Scientist: How does a helical minibinder grip a site that mixes greasy rings, exposed backbone and charged side chains? Covering the rings should pay, but every polar group buried along the way needs a partner. The target is an ASCH domain-containing protein from Clostridium.

Target sequence: MEHYMTLFEKPFNLIKSREKIIEVRLNDKKRQLIRIGDLITFYKFPEKEEILTVKVLDKYVFEDFEQLYSNFDFSLFGCEEYTMKRMIDETYAIYTSEQEKVYGALGIKICLI

Starting binder: VLEELDRLKERLERYFLTLSFSEQREFIARLVAIIRAAEEIVDRAGAGASAISREIVERLGVFAYRLDVRLEGQEEQ

Computed backbone of the complex, before any changes:
Amino acid sequence: MEHYMTLFEKPFNLIKSREKIIEVRLNDKKRQLIRIGDLITFYKFPEKEEILTVKVLDKYVFEDFEQLYSNFDFSLFGCEEYTMKRMIDETYAIYTSEQEKVYGALGIKICLI
Amino acid sequence: VLEELDRLKERLERYFLTLSFSEQREFIARLVAIIRAAEEIVDRAGAGASAISREIVERLGVFAYRLDVRLEGQEEQ
């Protein structure tokens, strides 16, 4: 199955350079449809003109983003020298704690195709 | 300054959530255009740009992305 979503320019570039291996999302109903072997096409926000297509290698579901981040080296997110506080603060700039509580967190291991 | 930015973002997001789907897309497009103009000013100043000015522009970019993510989630519902 093929999936489409936007991605902020920094993580987009980190996937493009193969520095970011795990993409992080809210595990909302749309993301719950993603299966191992599926394709994801990311559109670079804000112009949405540049794209990257990746293959889903694995998925990891956690109750919250802190648990997700605790289970991996931050370099896999492209955030090698980040503190946990910085990871969480930047995550909550995009998602609310209410959304996190309802849906939980999703890690998507990817590779460029 | 950053506290005032947070309050503005909260007010803008509340307003954004009252808009129709097409109005939300237009809101994001206009916000992005404003952010692009601000980025151009900061980039032209180079090392002369204040750290606070760069921070404000960066945070607005993230805010625009947050709204886009919110809109994308609504399209699937």
């Amino acid at each position: 199955m093929e999936h489409y979503m936007t991605l902020f320019e920094k993580p987009f570039n980190l996937i493009k350079s193969r520095e970011k291996i795990i993409e992080v999302r809210l595990n909302d109903k749309k993301r719950q449809l993603i299966r191992i072997g599926d394709l994801i096409t990311f559109y670079k926000f804000p112009e949405k003109e540049e794209i990257l297509t990746v293959k889903v290698l694995d998925k990891y579901v956690f109750e919250d983003f802190e648990q997700l981040y605790s289970n991996f080296d931050f370099s896999l997110f492209g955030c090698e020298e980040y503190t946990m506080k910085r990871m969480i603060d930047e995550t909550y700039a995009i998602y609310t704690s209410e959304q996190e509580k309802v849906y939980g967190a999703l890690g998507i291991k990817i590779c460029l195709i | 300054v950053l506290e005032e930015l947070d309050r503005l973002k909260e007010r803008l997001e509340r307003y954004f959530l009252t808009l129709s789907f097409s109005e939300q897309r237009e809101f994001i497009a206009r916000l992005v255009a404003i952010i692009r103009a601000a980025e151009e000013i900061v980039d032209r100043a180079g090392a002369g740009a204040s750290a606070i000015s760069r921070e404000i522009v960066e945070r607005l970019g993230v805010f625009a992305y947050r709204l886009d993510v919110r809109l994308e989630g609504q399209e699937e519902q």

Colleague: The binder's third helix lies against target F8, F45 and I94, while its second reaches target P46 and E47. All the structures and binding effects here are computed, with nothing measured at the bench.

Scientist: What does V69->R, in the binder's third helix, do?

Colleague: Predicted binding is improved, so this becomes the working design. Valine packed against target I94 and Y95, whereas arginine hydrogen-bonds to target T6. That bond may outweigh the lost packing and the nearby positive charges of target R25 and R31.

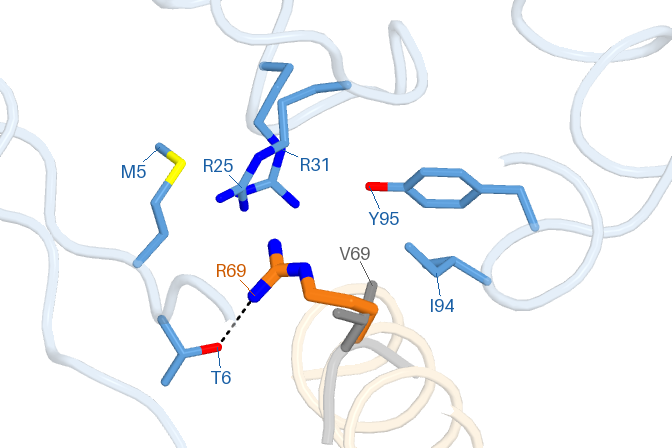
V69->R near target T6, I94 and Y95, with the old side chain gray, the new one orange and target residues blue. Each close-up shows one of several predicted models, with close polar atoms joined by dashes; a bond that most other predictions lack is treated as absent in the text.

Scientist: And its neighbor, R70->H?

Colleague: That is predicted to weaken binding. Arginine only grazed target T96 and Q99, and histidine has no steady contact. The cost may be indirect, since binder Y65 loses hydrogen bonds to target R25 and the T6 backbone.

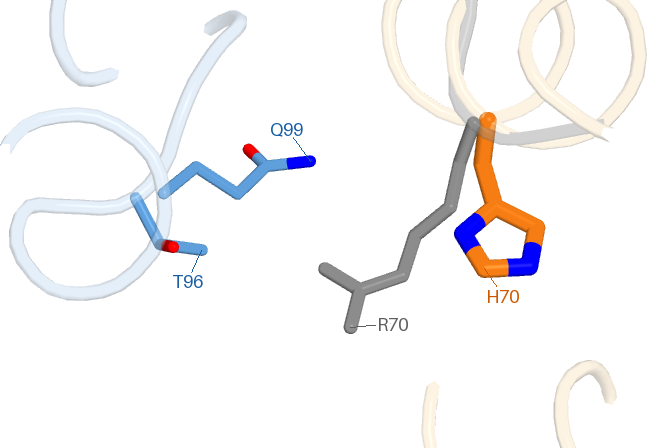
R70->H beside target T96 and Q99.

Scientist: What about G61->V + R66->S, in the same helix?

Colleague: The variant is expected to be a much weaker binder. Valine adds packing on target F8, and serine still touches target I94, but arginine's hydrogen bonds to the backbone of target Y92 and A93 vanish. Serine is probably too short to make them, though either mutation could be responsible.

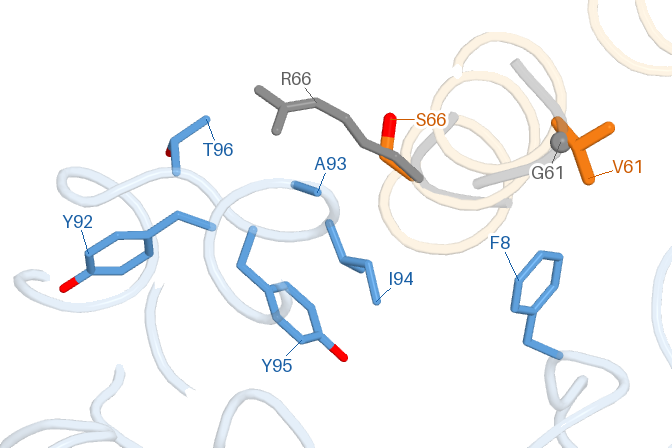
G61->V + R66->S with target F8, Y92, A93 and I94.

Scientist: Take R36->K + E76->P, in the second helix and the tail.

Colleague: The pair is predicted to strengthen binding, and both join the working design. Lysine keeps the salt bridge to target E47 and packs there instead of on P46. Proline brushes target K30, where glutamate had no steady contact, and binder E75 gains a backbone hydrogen bond to K30. A stiffer tail might help, but the credit cannot be divided.

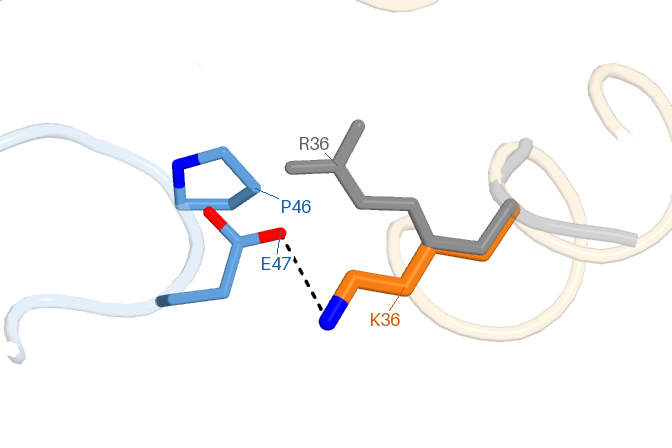
R36->K with target P46 and E47.

Scientist: How does I52->L + D68->E fare, both in the third helix?

Colleague: Predicted binding is sharply reduced. Neither residue at 52 makes steady target contact. Glutamate at 68 keeps aspartate's packing on target F45 and salt bridge to K48, but both it and binder R69 lose hydrogen bonds to target T6.

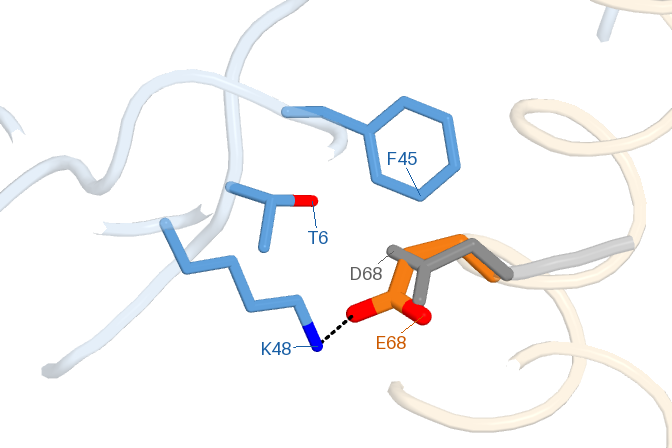
D68->E among target T6, F45 and K48.

Scientist: And A64->S + R69->I, along that helix?

Colleague: Together they are predicted to be harmful. Serine packs on target F45 as alanine did. Isoleucine trades the hydrogen bond to target T6 for packing on Y95, possibly a poor exchange here.

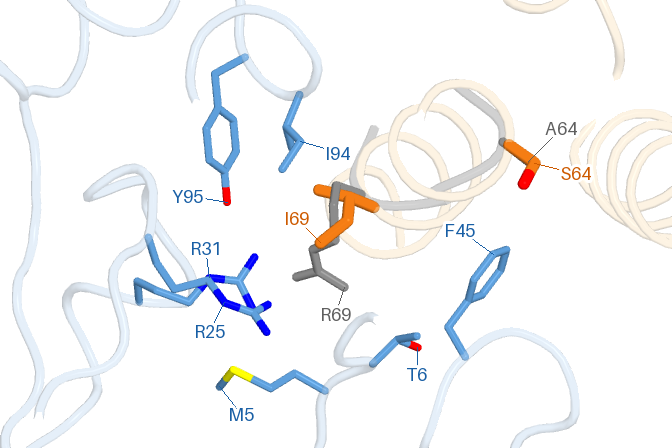
A64->S + R69->I near target T6, F45 and Y95.

Scientist: What comes of V32->L + Q77->K, in the second helix and at the tail's tip?

Colleague: Expect a weaker binder. Leucine reaches target F45 as well as P46, but lysine gives up glutamine's packing on target K30, and binder E75 loses its bond there. Repulsion between the lysines is one possible cause.

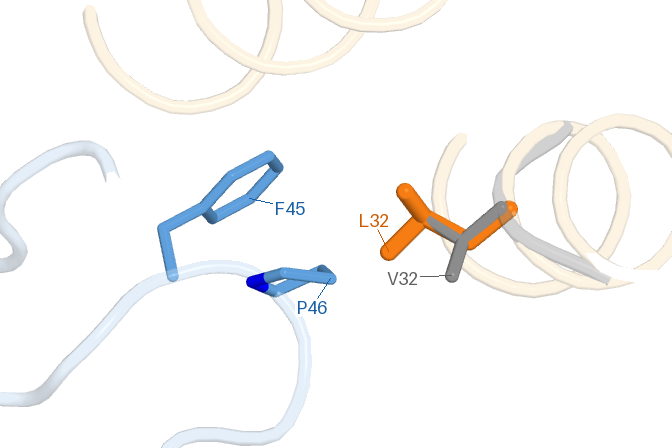
V32->L against target F45 and P46.

Scientist: Consider G61->I + D68->E.

Colleague: This is predicted to weaken binding greatly. Isoleucine packs on target F8, F45 and P46, where glycine made little contact, while glutamate again loses the hydrogen bond to target T6. More greasy contact evidently guarantees nothing.

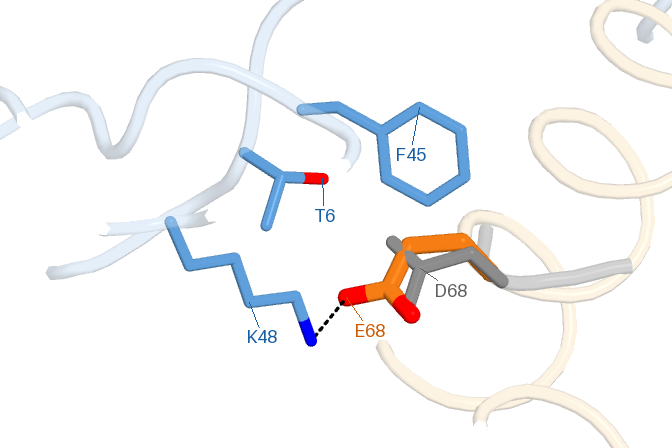
D68->E with target T6, F45 and K48.

Scientist: What does D68->E do alone?

Colleague: Predicted binding is greatly reduced, so this mutation suffices for a large loss. Both it and binder R69 stop hydrogen-bonding to target T6, and R69 pairs with target E23 instead. The charge is the same, which suggests that one extra methylene upsets a closely fitted polar network.

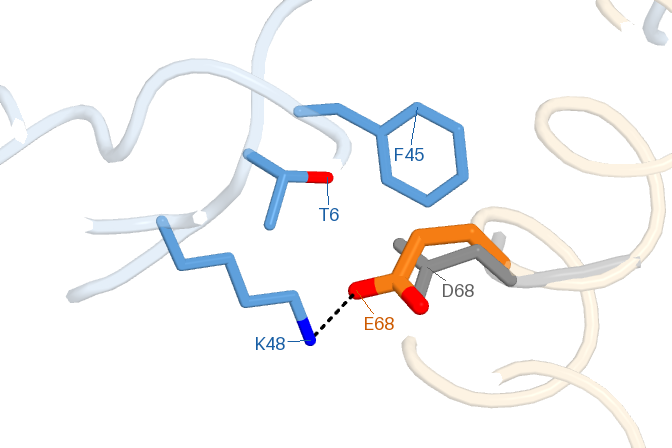
D68->E beside target T6, F45 and K48.

Scientist: And V32->A, in the second helix?

Colleague: It is predicted to be very harmful. Alanine still touches target P46, but binder R66 loses its bonds to the backbone of target Y92 and A93. Valine's bulk may help seat the whole binder.

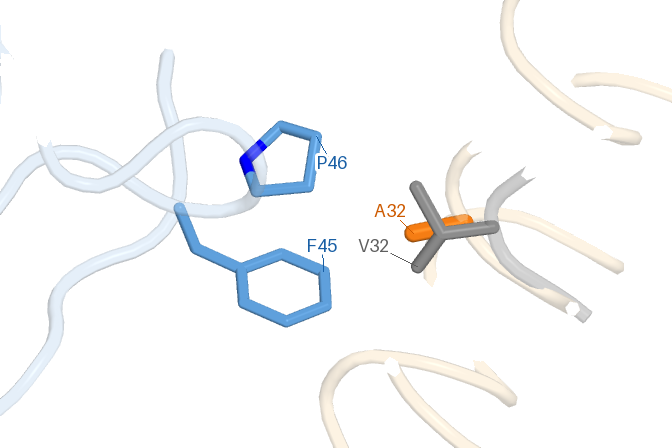
V32->A near target F45 and P46.

Scientist: What about R69->F + Q74->E, late in the third helix?

Colleague: The variant is expected to be a far weaker binder, and no reliable bound arrangement emerges. Glutamine had no steady target contact, and phenylalanine cannot make arginine's hydrogen bond to target T6, but there are no trustworthy new contacts to interpret.

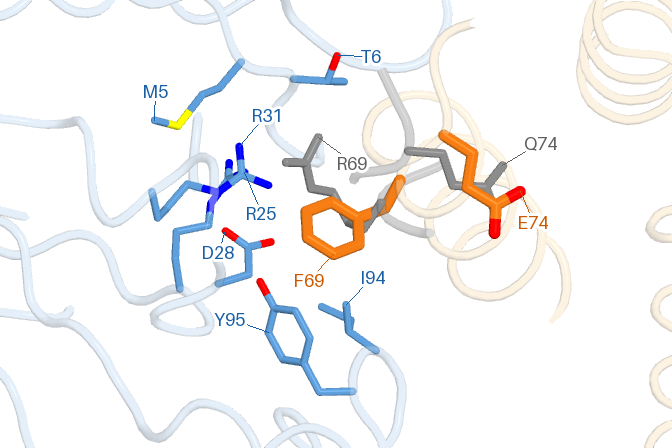
R69->F + Q74->E with target T6, R25, D28 and R31.

Scientist: And A64->M + R69->Y?

Colleague: Predicted binding is again drastically reduced, with the binder's placement uncertain. Methionine might crowd target F45, where alanine fitted, or a rigid ring might not suit the spot by target T6. Both are conjectures.

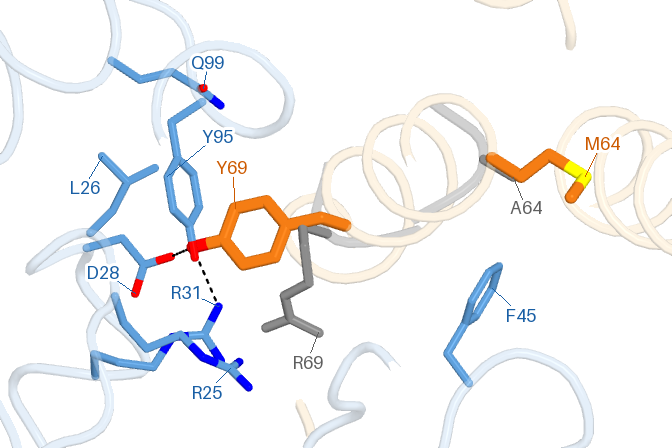
A64->M + R69->Y near target R25, R31, F45 and Y95.

Scientist: Suppose D68->E + E75->L, the latter in the tail.

Colleague: That is predicted to weaken binding severely. Leucine packs on target K30, replacing a backbone hydrogen bond. Glutamate at 68 keeps the bond to target T6 here, so retaining it does not ensure a rescue, and binder Y65 loses contacts with target T6 and R25.

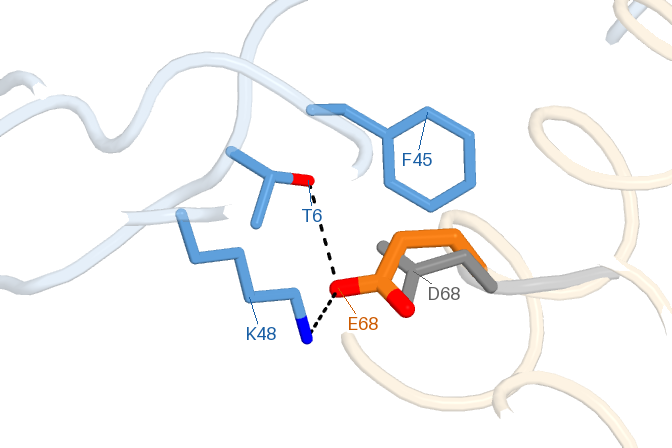
D68->E next to target T6, F45 and K48.

Scientist: How about A64->S + G73->A, both in the third helix?

Colleague: The result is expected to be a stronger binder, and the working design takes both. Contacts do not explain it: position 64 still packs on target F45, and 73 still skims target D28, K30 and R31. Alanine generally steadies a helix better than glycine, though neither mutation is isolated.

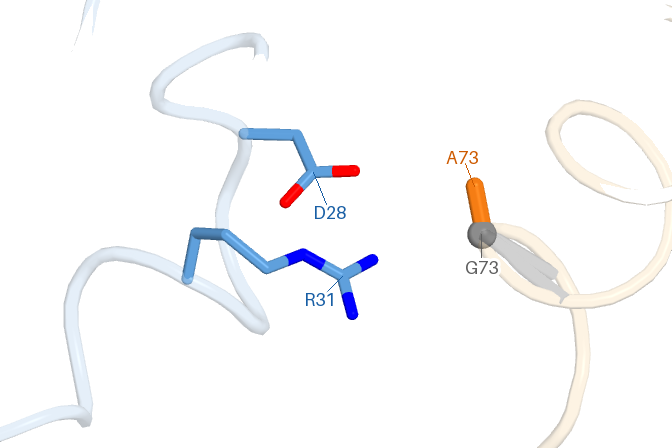
G73->A near target D28 and R31.

Scientist: From there, V62->E + R69->A?

Colleague: Predicted binding is heavily reduced. Glutamate keeps valine's contact with target F8 but loses A93, placing a charge on a greasy patch. Alanine has no steady contact, and both it and binder D68 lack the former bonds to target T6. Either mutation could contribute.

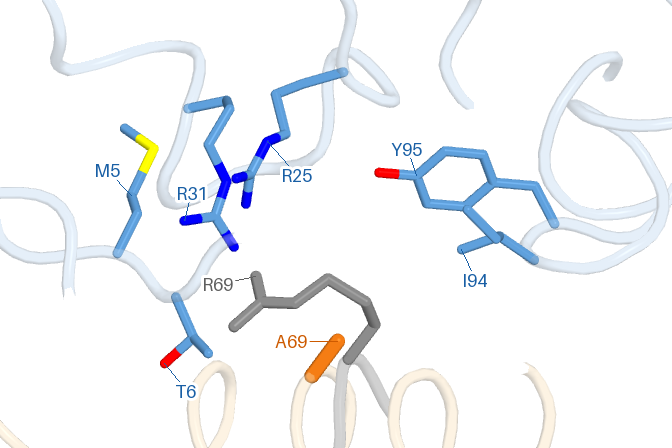
R69->A with target T6, R25 and R31.

Scientist: And G61->R + D68->E?

Colleague: The combination is predicted to be harmful. Arginine packs on target F8, and glutamate holds target T6 while gaining a salt bridge to K48. However, binder Y65 loses its bond to target R25, and binder R66 its bond to target Y92, perhaps because the helix shifts.

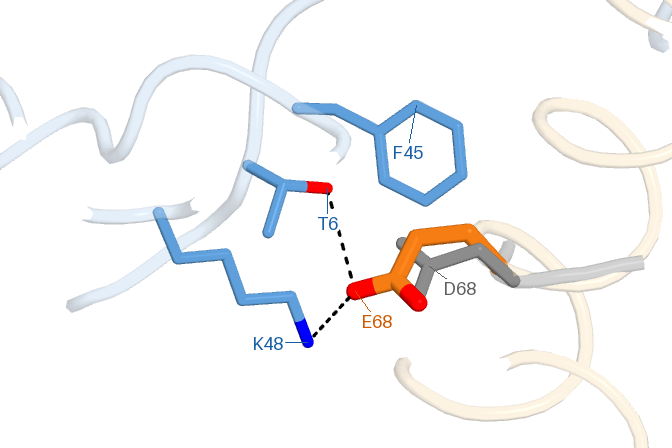
D68->E amid target T6, F45 and K48.

Scientist: What of D68->E alone in this working design?

Colleague: It is expected to give a much weaker binder. Despite new salt bridges from binder E68 to target K48 and binder R69 to target E23, both lose their hydrogen bonds to target T6. Charge pairing apparently cannot replace the fit of aspartate.

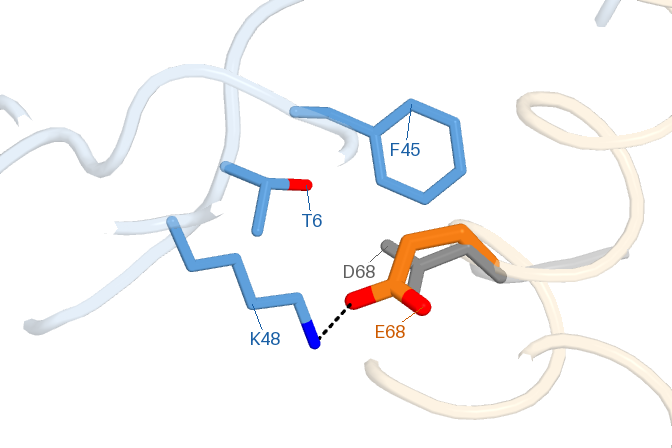
D68->E facing target T6, F45 and K48.

Scientist: And G61->R + R69->I?

Colleague: Predicted binding is essentially unchanged, so the working design stays. Arginine at 61 packs on target F8 and forms a salt bridge with E9, while isoleucine swaps the target T6 bond for packing on Y95. Gains may offset losses, which include binder Y65's bonds to target T6 and R25.

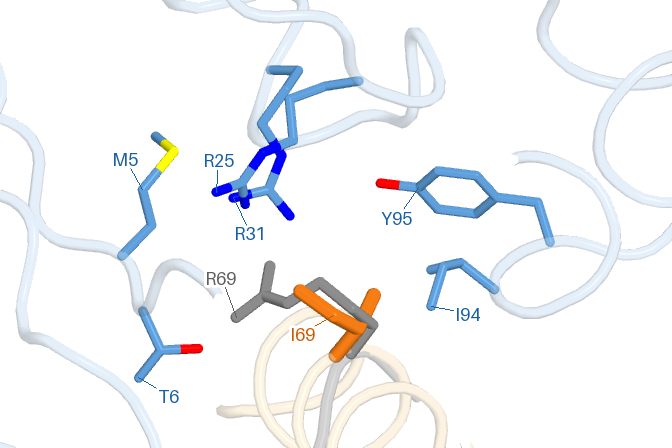
R69->I near target T6, I94 and Y95.

Scientist: Which design comes out best overall?

Colleague: The one carrying R36->K + A64->S + V69->R + G73->A + E76->P. It is expected to be a much stronger binder than the start, and its modelled interface is confident.

Final binder: VLEELDRLKERLERYFLTLSFSEQREFIARLVAIIKAAEEIVDRAGAGASAISREIVERLGVFSYRLDRRLEAQEPQ

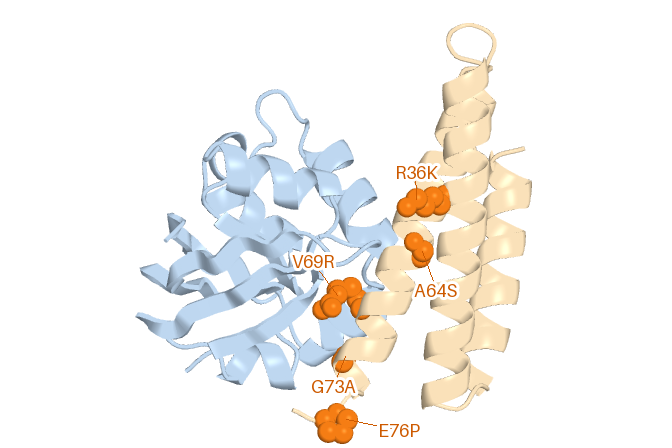
The final complex, with the target pale blue, the binder pale orange and side chains that differ from the start as orange spheres.

Scientist: So what does this target want?

Colleague: The predictions favor a hydrophobic center with precisely sized polar neighbors. Binder Y65, never varied, spans target L7, F8, F45 and I94. Around it, valines at binder 32 and 62 cover target P46 and F8, and a small residue at 64 meets target F45.

At target T6 they favor aspartate at binder 68 and arginine at 69, although isoleucine at 69 is tolerated alongside arginine at 61. At the edges, binder R66 reaches the target Y92 backbone, binder K36 pairs with target E47, and binder E72 and the tail engage target K30.

Above all, avoid glutamate at binder 68 and alanine at 32, and keep arginine at 70. Rings at 69, branched hydrophobes at 61, glutamate at 62 and lysine at 77 also look unfavorable, but appear only in paired mutations.